# Shaping a nanobody for an N-acetyltransferase

This site on an N-acetyltransferase from Ignavibacteria posed a problem of mixed chemistry. Its strands, loops and helix set oily side chains beside amides, hydroxyls and acids. A binder had to cover the nonpolar surface while giving hydrogen-bonding partners to any polar groups it buried.

Target sequence: MNDEVKHSKEKQLFFIDIGNQRAELKYFMETENVMNVMNTYVPDSLRGKGIAGKLVEECLHYAKENSCRIIPSCSYVYSYIKKHPEFEAMLLNE

Starting nanobody: QVQLVESGGGLVQAGGSLRLSCAASGSISSINDVGWYRQAPGKQRELVAAIYQYVGEKYADSVKGRFTLSRDNAKNTVYLQMNSLKPEDTAVYYCNVIDYQLYWGQGTQVTVSS

Predicted starting complex, target first:
Amino acid sequence: MNDEVKHSKEKQLFFIDIGNQRAELKYFMETENVMNVMNTYVPDSLRGKGIAGKLVEECLHYAKENSCRIIPSCSYVYSYIKKHPEFEAMLLNE
Amino acid sequence: QVQLVESGGGLVQAGGSLRLSCAASGSISSINDVGWYRQAPGKQRELVAAIYQYVGEKYADSVKGRFTLSRDNAKNTVYLQMNSLKPEDTAVYYCNVIDYQLYWGQGTQVTVSS
């Protein structure tokens, strides 16, 4: 099974390919240190397998390693962060 | 499939005001995450003002108290009211909207003369 999360910095994309289907998380670097996580998409046939969580977790670990703050521009990512206190400090504060 | 068109730029003397507009058209579902950015020649694009649905409003320190971001959801339009303009505000101003993906406008030139 191809369950490893891959990252394309060029496309600002984290993704998992399973068969001919792709689940993905799209982001936009606002600055060198601020990542806006825009969308998380999982095909219907791949839902319920924890795939969205894998994408978000890999994205957040990458952001943490690069000292980035996070702007969640999608509800899934926002909810994920609120449920995982180890990432909550990464939210961009005003 | 979404197009953003900025308008309202121009030449203004220091201390003056301008109001920028950014009209979104096409298959847009919301303007919940919107921003204004600017880029002066030879510099990186920087955030001026934004509304983030889950984070709130953010303004660059250099514009706080002078610029106000607003939205008209019925018209799918984002505004930037710029007061007390300074020569260092001279730049091309871009709006963006995040609606499942990132959309940018073409930019509008703002020139503030002393």

All structures and binding effects here are model predictions, and experiments might show otherwise. Residues are numbered sequentially along each chain, without an antibody numbering scheme. Each step changed the nanobody and was compared with the baseline, the best design up to that point.

## 1. I98F

In the binder's CDR3, I98 lay against target M38 and S73. I98F was expected to weaken binding sharply. No reliable complex emerged, so the cause was uncertain, though a rigid ring may have been too bulky here.

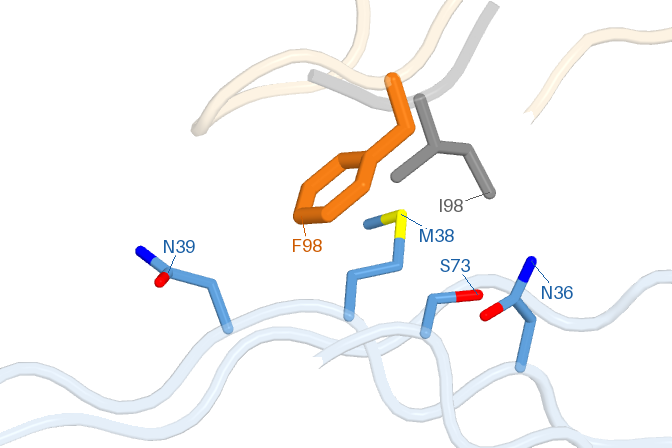
I98F near target N36, M38, N39 and S73, with the old side chain gray, the new one orange and target residues blue. Here and below, any dashes link polar atoms that lie close in one sampled model; the text counts only contacts that most of the models share.

## 2. Y52Q

Y52 in CDR2 hydrogen-bonded to target E30 and rested on target I71. Per the model, binding after Y52Q fell far below the baseline. The binder could not be placed with confidence. Glutamine can donate a hydrogen bond, but probably could not replace tyrosine's combination of reach and flat packing surface.

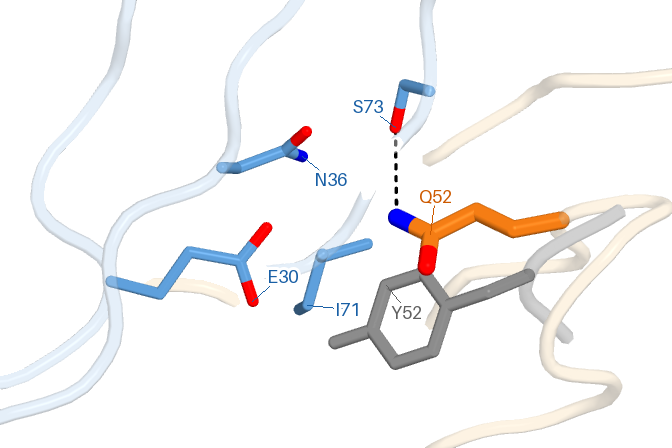
Y52Q with target E30, N36, I71 and S73.

## 3. N32K

N32 in CDR1 had no lasting contact with the target. With N32K installed, the nanobody was predicted to be a superior binder, and it became the baseline.

The lysine only grazed target S73. Binder D33 gained a hydrogen bond to target N36, and Y52 added packing against target E30, while D33 and I98 stopped packing on S73. The benefit may have come from this resettling of other side chains.

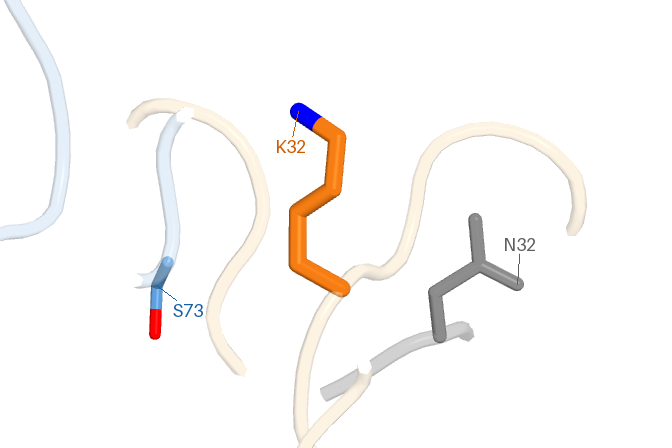
N32K beside target S73.

## 4. I98V and D99Y

In CDR3, I98 now leaned on target M38, while D99 had no steady partner. Together, I98V and D99Y made the binder inferior to the baseline in predicted binding.

Valine reached target F28 and M38, and tyrosine found no partner. Binder W104 lost target F28, and binder D33 sat near target E30. Repulsion between those two acids could have contributed.

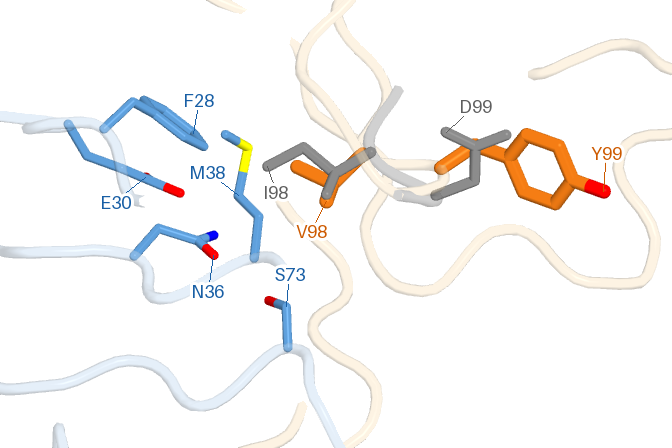
I98V and D99Y with target F28, E30, N36, M38 and S73.

## 5. Y52R and Y54R

Y52 held target E30 and I71, while Y54, also in CDR2, spread across target P72, S73, S75 and Y78. When Y52R and Y54R were tried, binding dropped steeply, per the model.

R52 formed a salt bridge with E30 and still touched I71. R54 hydrogen-bonded to the P72 backbone but packed only against Y78. Binder framework Y37 gained contacts, but D33 lost both hydrogen bonds. The new polar links apparently could not repay these losses.

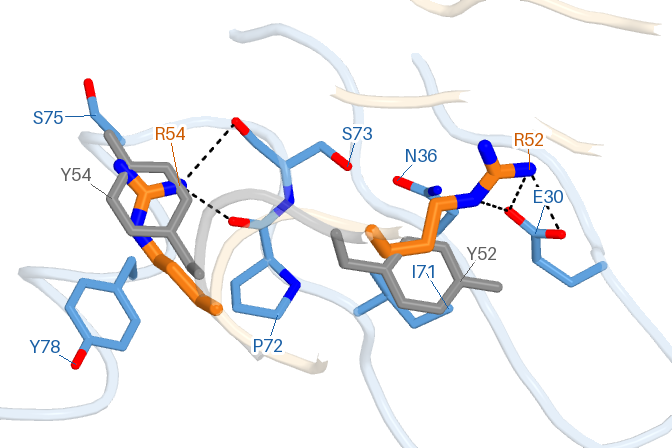
Y52R and Y54R with target E30, N36, I71, P72, S73, S75 and Y78.

## 6. I98F and Y100N

I98 touched target M38, and its CDR3 neighbor Y100 touched target N39. Combining I98F with Y100N was expected to weaken binding greatly.

F98 contacted M38 and target S73, and the backbone of N100 hydrogen-bonded to N39. Despite gains elsewhere, binder D33 lost its bond to target N36. Phenylalanine was the likelier culprit, having fared badly alone in step 1.

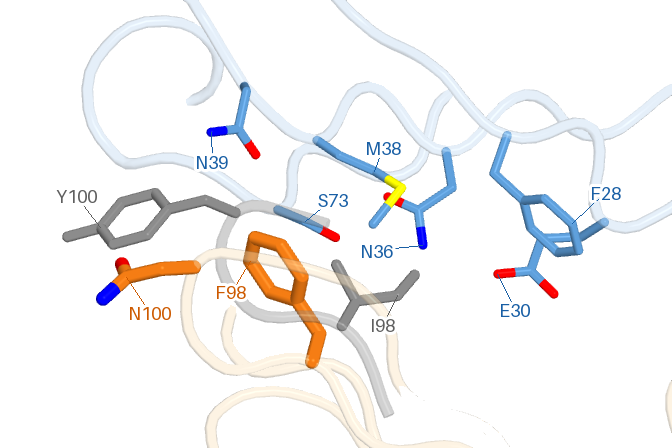
I98F and Y100N with target F28, E30, N36, M38, N39 and S73.

## 7. L102F

L102 in CDR3 covered target F28 and M38. After L102F, modelled binding moved downward. The ring touched the same two residues, so the contacts left the decline unexplained.

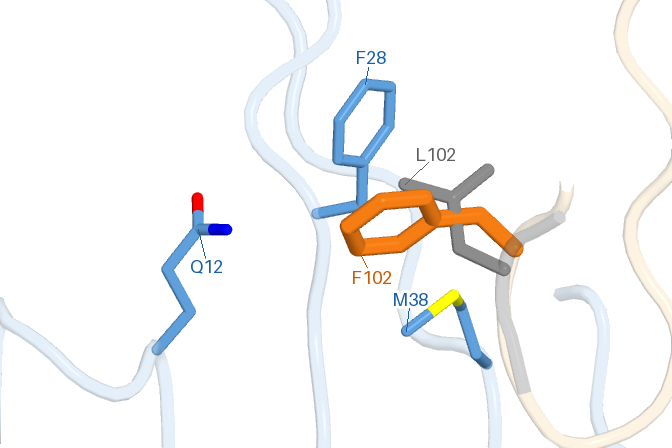
L102F with target Q12, F28 and M38.

## 8. D33L and Y54L

D33 in CDR1 hydrogen-bonded to target N36 and S73, and Y54 covered target P72, S73, S75 and Y78. With D33L and Y54L installed, the model forecast a far inferior binder.

No dependable pose was found. Leucine has neither aspartate's hydrogen-bond acceptors nor tyrosine's broad face, and either loss might have mattered.

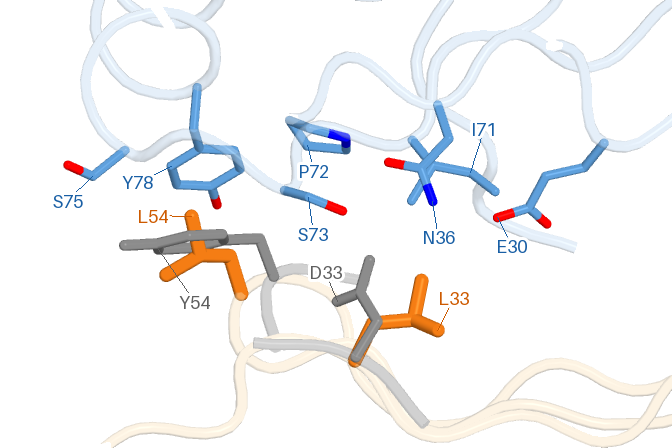
D33L and Y54L with target E30, N36, I71, P72, S73, S75 and Y78.

## 9. K32N and Y100D

K32 brushed target S73, and Y100 rested on target N39. K32N with Y100D left predicted binding inferior to the baseline.

N32 had no steady contact, and D100 scarcely reached N39. Binder I98 regained S73, but D33 lost both hydrogen bonds and Y52 lost its packing on target E30. This largely reversed step 3, suggesting that lysine supported those contacts, although Y100D may have contributed.

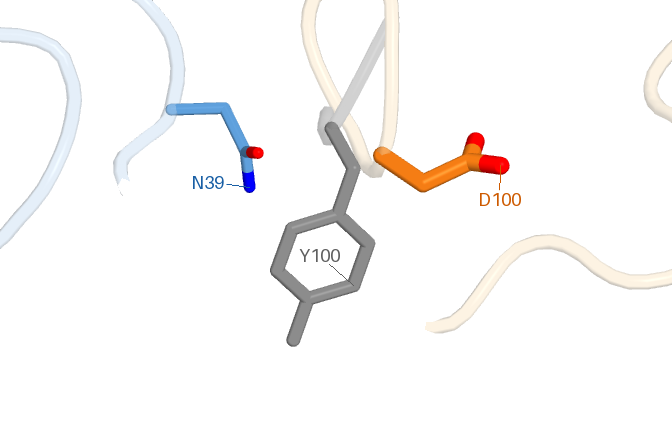
Y100D beside target N39.

## 10. Y54W

Y54 lay across target P72 and S73 and the helix residues S75 and Y78. Y54W was tried, and computed binding dropped. Tryptophan kept all four partners, so the contacts offered no explanation, but its larger ring system reached no new ones.

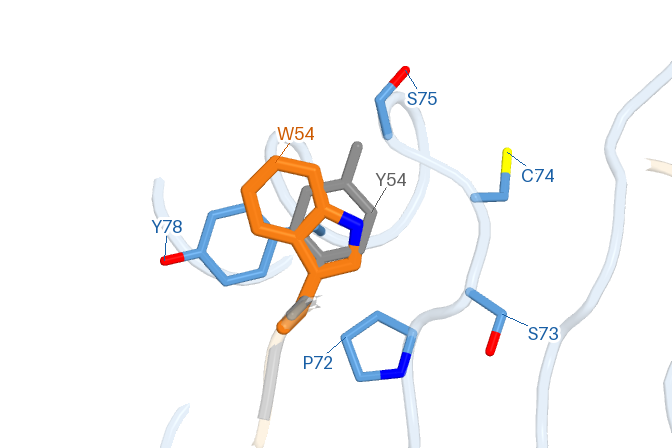
Y54W with target P72, S73, C74, S75 and Y78.

## 11. L102E

L102 sat on the nonpolar target pair F28 and M38. L102E was expected to weaken binding severely. The model settled on no convincing complex. Burying a carboxylate there would cost it its water, and nearby target E30 might have repelled it.

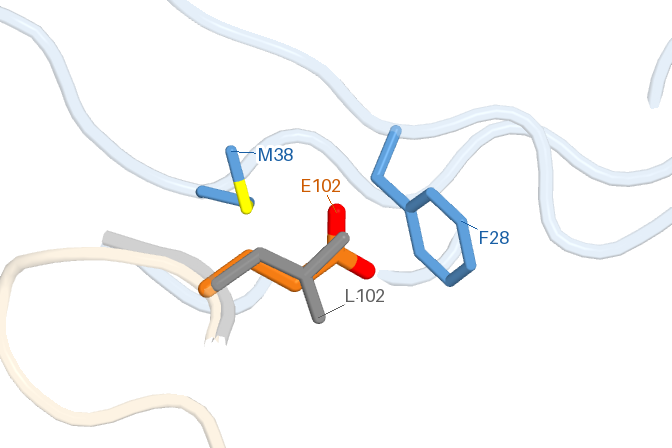
L102E, with the variant laid onto the earlier design's pose, beside target F28 and M38.

## 12. D99Y and L102K

D99 lacked a regular partner, whereas L102 contacted target F28 and M38. Per the model, binding after D99Y and L102K moved below the baseline.

Y99 again made no steady contact. K102 kept F28, gave up M38 and formed a salt bridge with target E30, while binder Y52 lost its hold on E30. Lysine may have competed with tyrosine for the same acid.

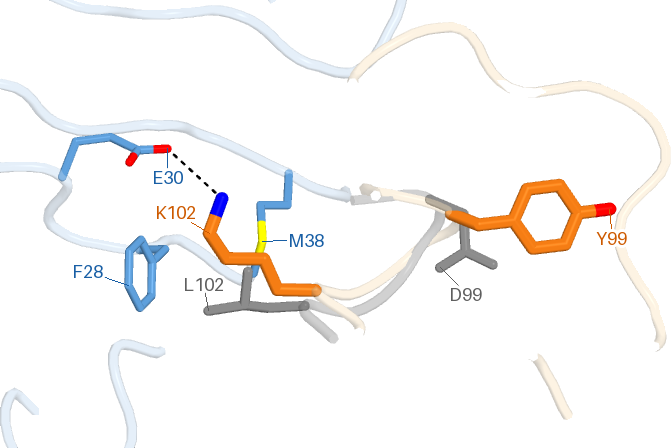
D99Y and L102K with target F28, E30 and M38.

## 13. D33A, Y54F, K58L and L102M

D33 bonded to target N36 and S73, Y54 covered the target patch from P72 to Y78, K58 in CDR2 touched target L92, and L102 touched target F28 and M38. With all four changes installed, the binder was predicted to be much inferior.

L58 and M102 kept their partners, and F54 lost only S73. A33 merely brushed S73. The loss of aspartate's hydrogen bonds was a plausible cause, but was not tested alone.

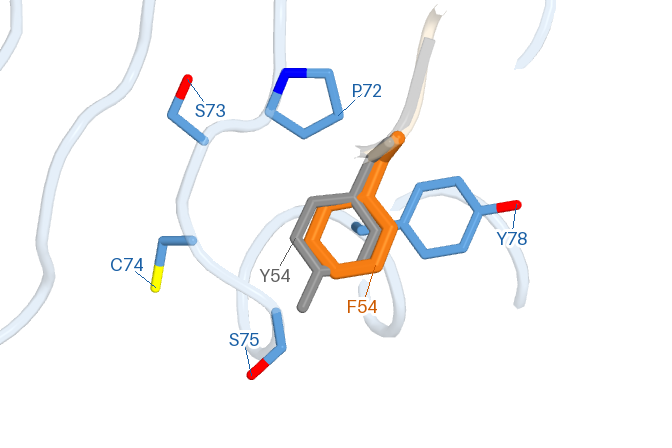
Y54F with target P72, S73, C74, S75 and Y78.

## 14. V55L, K58H, N96V and I98T

In CDR2, V55 met target I71 and P72, and K58 met target L92. In CDR3, N96 grazed target F28, and I98 touched target M38. These four changes made the binder inferior to the baseline in modelled binding.

L55 traded I71 for target L91, H58 made only glancing contacts, V96 made no steady ones, and T98 kept M38. New hydrogen bonds formed elsewhere, but those from binder D33 to target N36 and binder Y52 to target E30 disappeared, perhaps outweighing the gains.

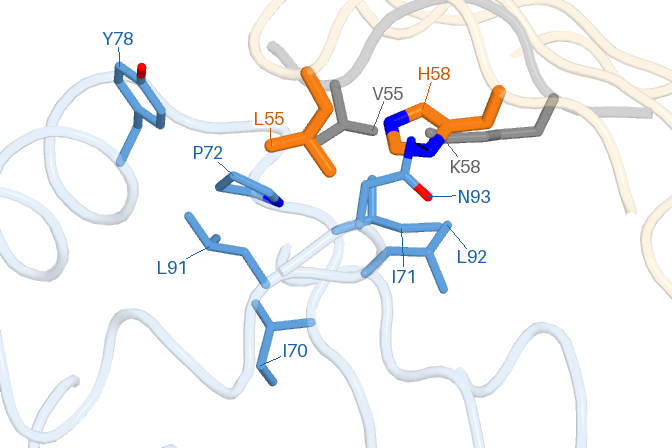
V55L and K58H with target I70, I71, P72, Y78, L91, L92 and N93.

## 15. K58D and D99T

K58 lay against target L92, and D99 had no steady contact. When K58D and D99T were tried, binding dropped heavily, per the model.

The resulting pose was too uncertain to read. Aspartate lacks lysine's long hydrocarbon stem and may have been repelled by target E94, though D99T could have shared the blame.

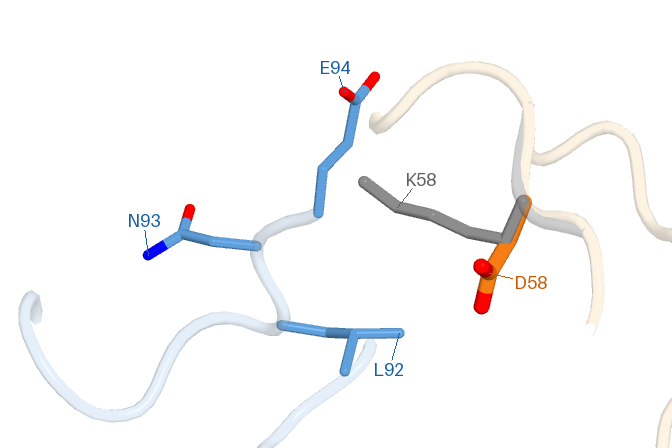
K58D, with the variant laid onto the earlier design's pose, beside target L92, N93 and E94.

## 16. Q53I and Y100A

Q53 in CDR2 had no consistent contact, while Y100 packed against target N39. Q53I with Y100A was expected to improve binding, and both were carried into the baseline.

I53 now packed against target S73, while A100 barely reached N39. The added packing may have helped, and the ring at 100 seemed dispensable, but the two effects could not be separated.

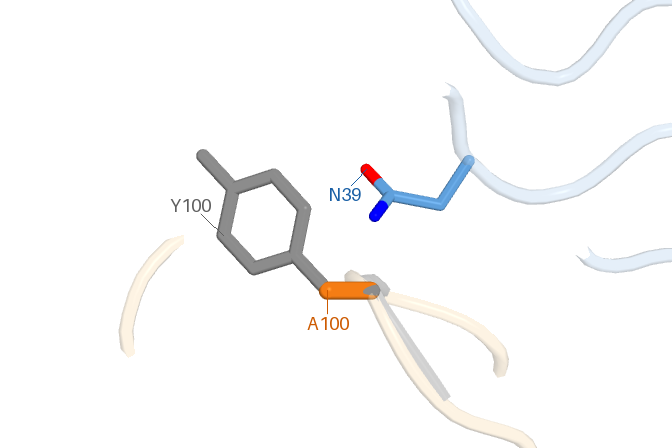
Y100A beside target N39.

## 17. E57I, I98L, D99L and L102Q

E57 in CDR2 had no steady partner. I98 touched target M38, D99 grazed it, and L102 covered both M38 and target F28. After these four changes, predicted binding moved upward, and all four joined the baseline.

L98 and Q102 kept their partners, I57 and L99 made no steady contacts, and binder Y37 gained packing on F28. Removing two acids may have eased the approach to a site bearing glutamates, though no single change could be credited. Glutamine fitted where glutamate had fared badly, suggesting that position 102 tolerated polarity better than negative charge.

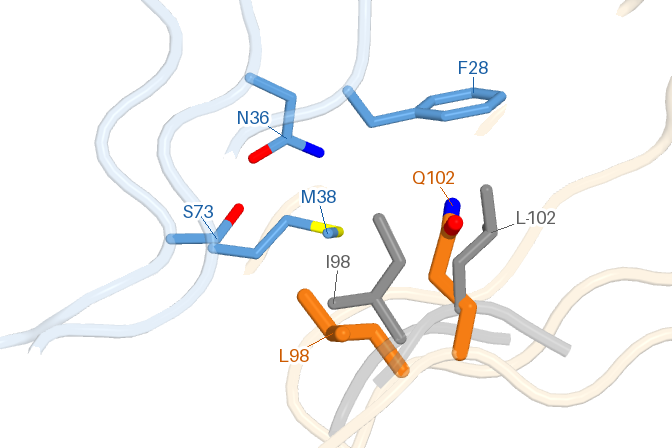
I98L and L102Q with target F28, N36, M38 and S73.

## 18. Y52V and L98P

Y52 engaged target E30 and I71, and L98 rested on target M38. With Y52V and L98P installed, the model anticipated a far inferior binder.

It produced no trustworthy arrangement. Valine could not supply the hydrogen bond to E30, and proline may have distorted CDR3.

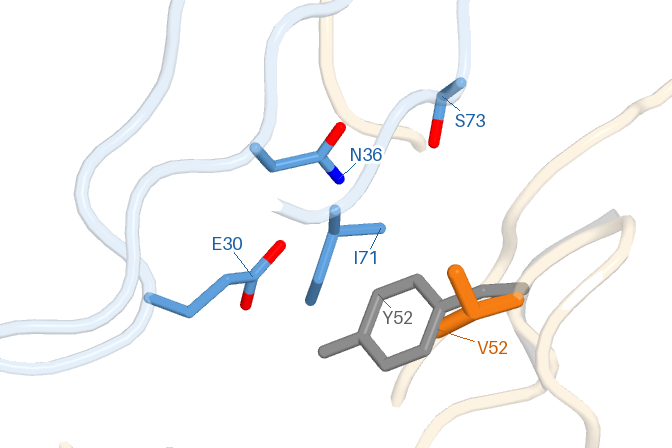
Y52V, with the variant laid onto the earlier design's pose, beside target E30, N36, I71 and S73.

## What this target wants

The best design came from step 17 and carried N32K, Q53I, E57I, I98L, D99L, Y100A and L102Q. Its predicted binding was far better than at the start, and its interface was modelled with confidence.

Final nanobody: QVQLVESGGGLVQAGGSLRLSCAASGSISSIKDVGWYRQAPGKQRELVAAIYIYVGIKYADSVKGRFTLSRDNAKNTVYLQMNSLKPEDTAVYYCNVLLAQQYWGQGTQVTVSS

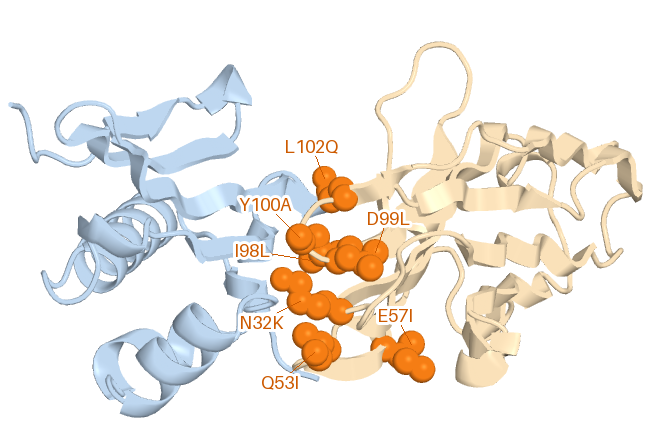
The final complex, with the target pale blue, the binder pale orange and side chains that differ from the start as orange spheres.

The predictions favored a polar center. Binder D33 hydrogen-bonded to target N36 and S73, and binder K32 ended up bonding to the backbone of target M38 and S73. Binder tyrosines 37 and 52 each offered target E30 both packing and a hydrogen bond.

Around that center, the predictions favored close packing. In CDR2, that meant tyrosine at 54 across target P72, S73, S75 and Y78, isoleucine at 53 on S73, valine at 55 on I71, and lysine at 58 on L92. In CDR3, it meant a medium aliphatic residue at 98 on target M38, and leucine or neutral glutamine at 102 on target F28 and M38. Binder framework residues Y37, R45 and W104 also covered F28.

The predictions disfavored phenylalanine at 98 or 102, tryptophan at 54, glutamine at 52 and glutamate at 102. Combined changes also argued, less directly, against removing D33 or placing an acid at 58. Both designs that added a salt bridge to target E30 lost existing hydrogen bonds and were predicted to bind less well.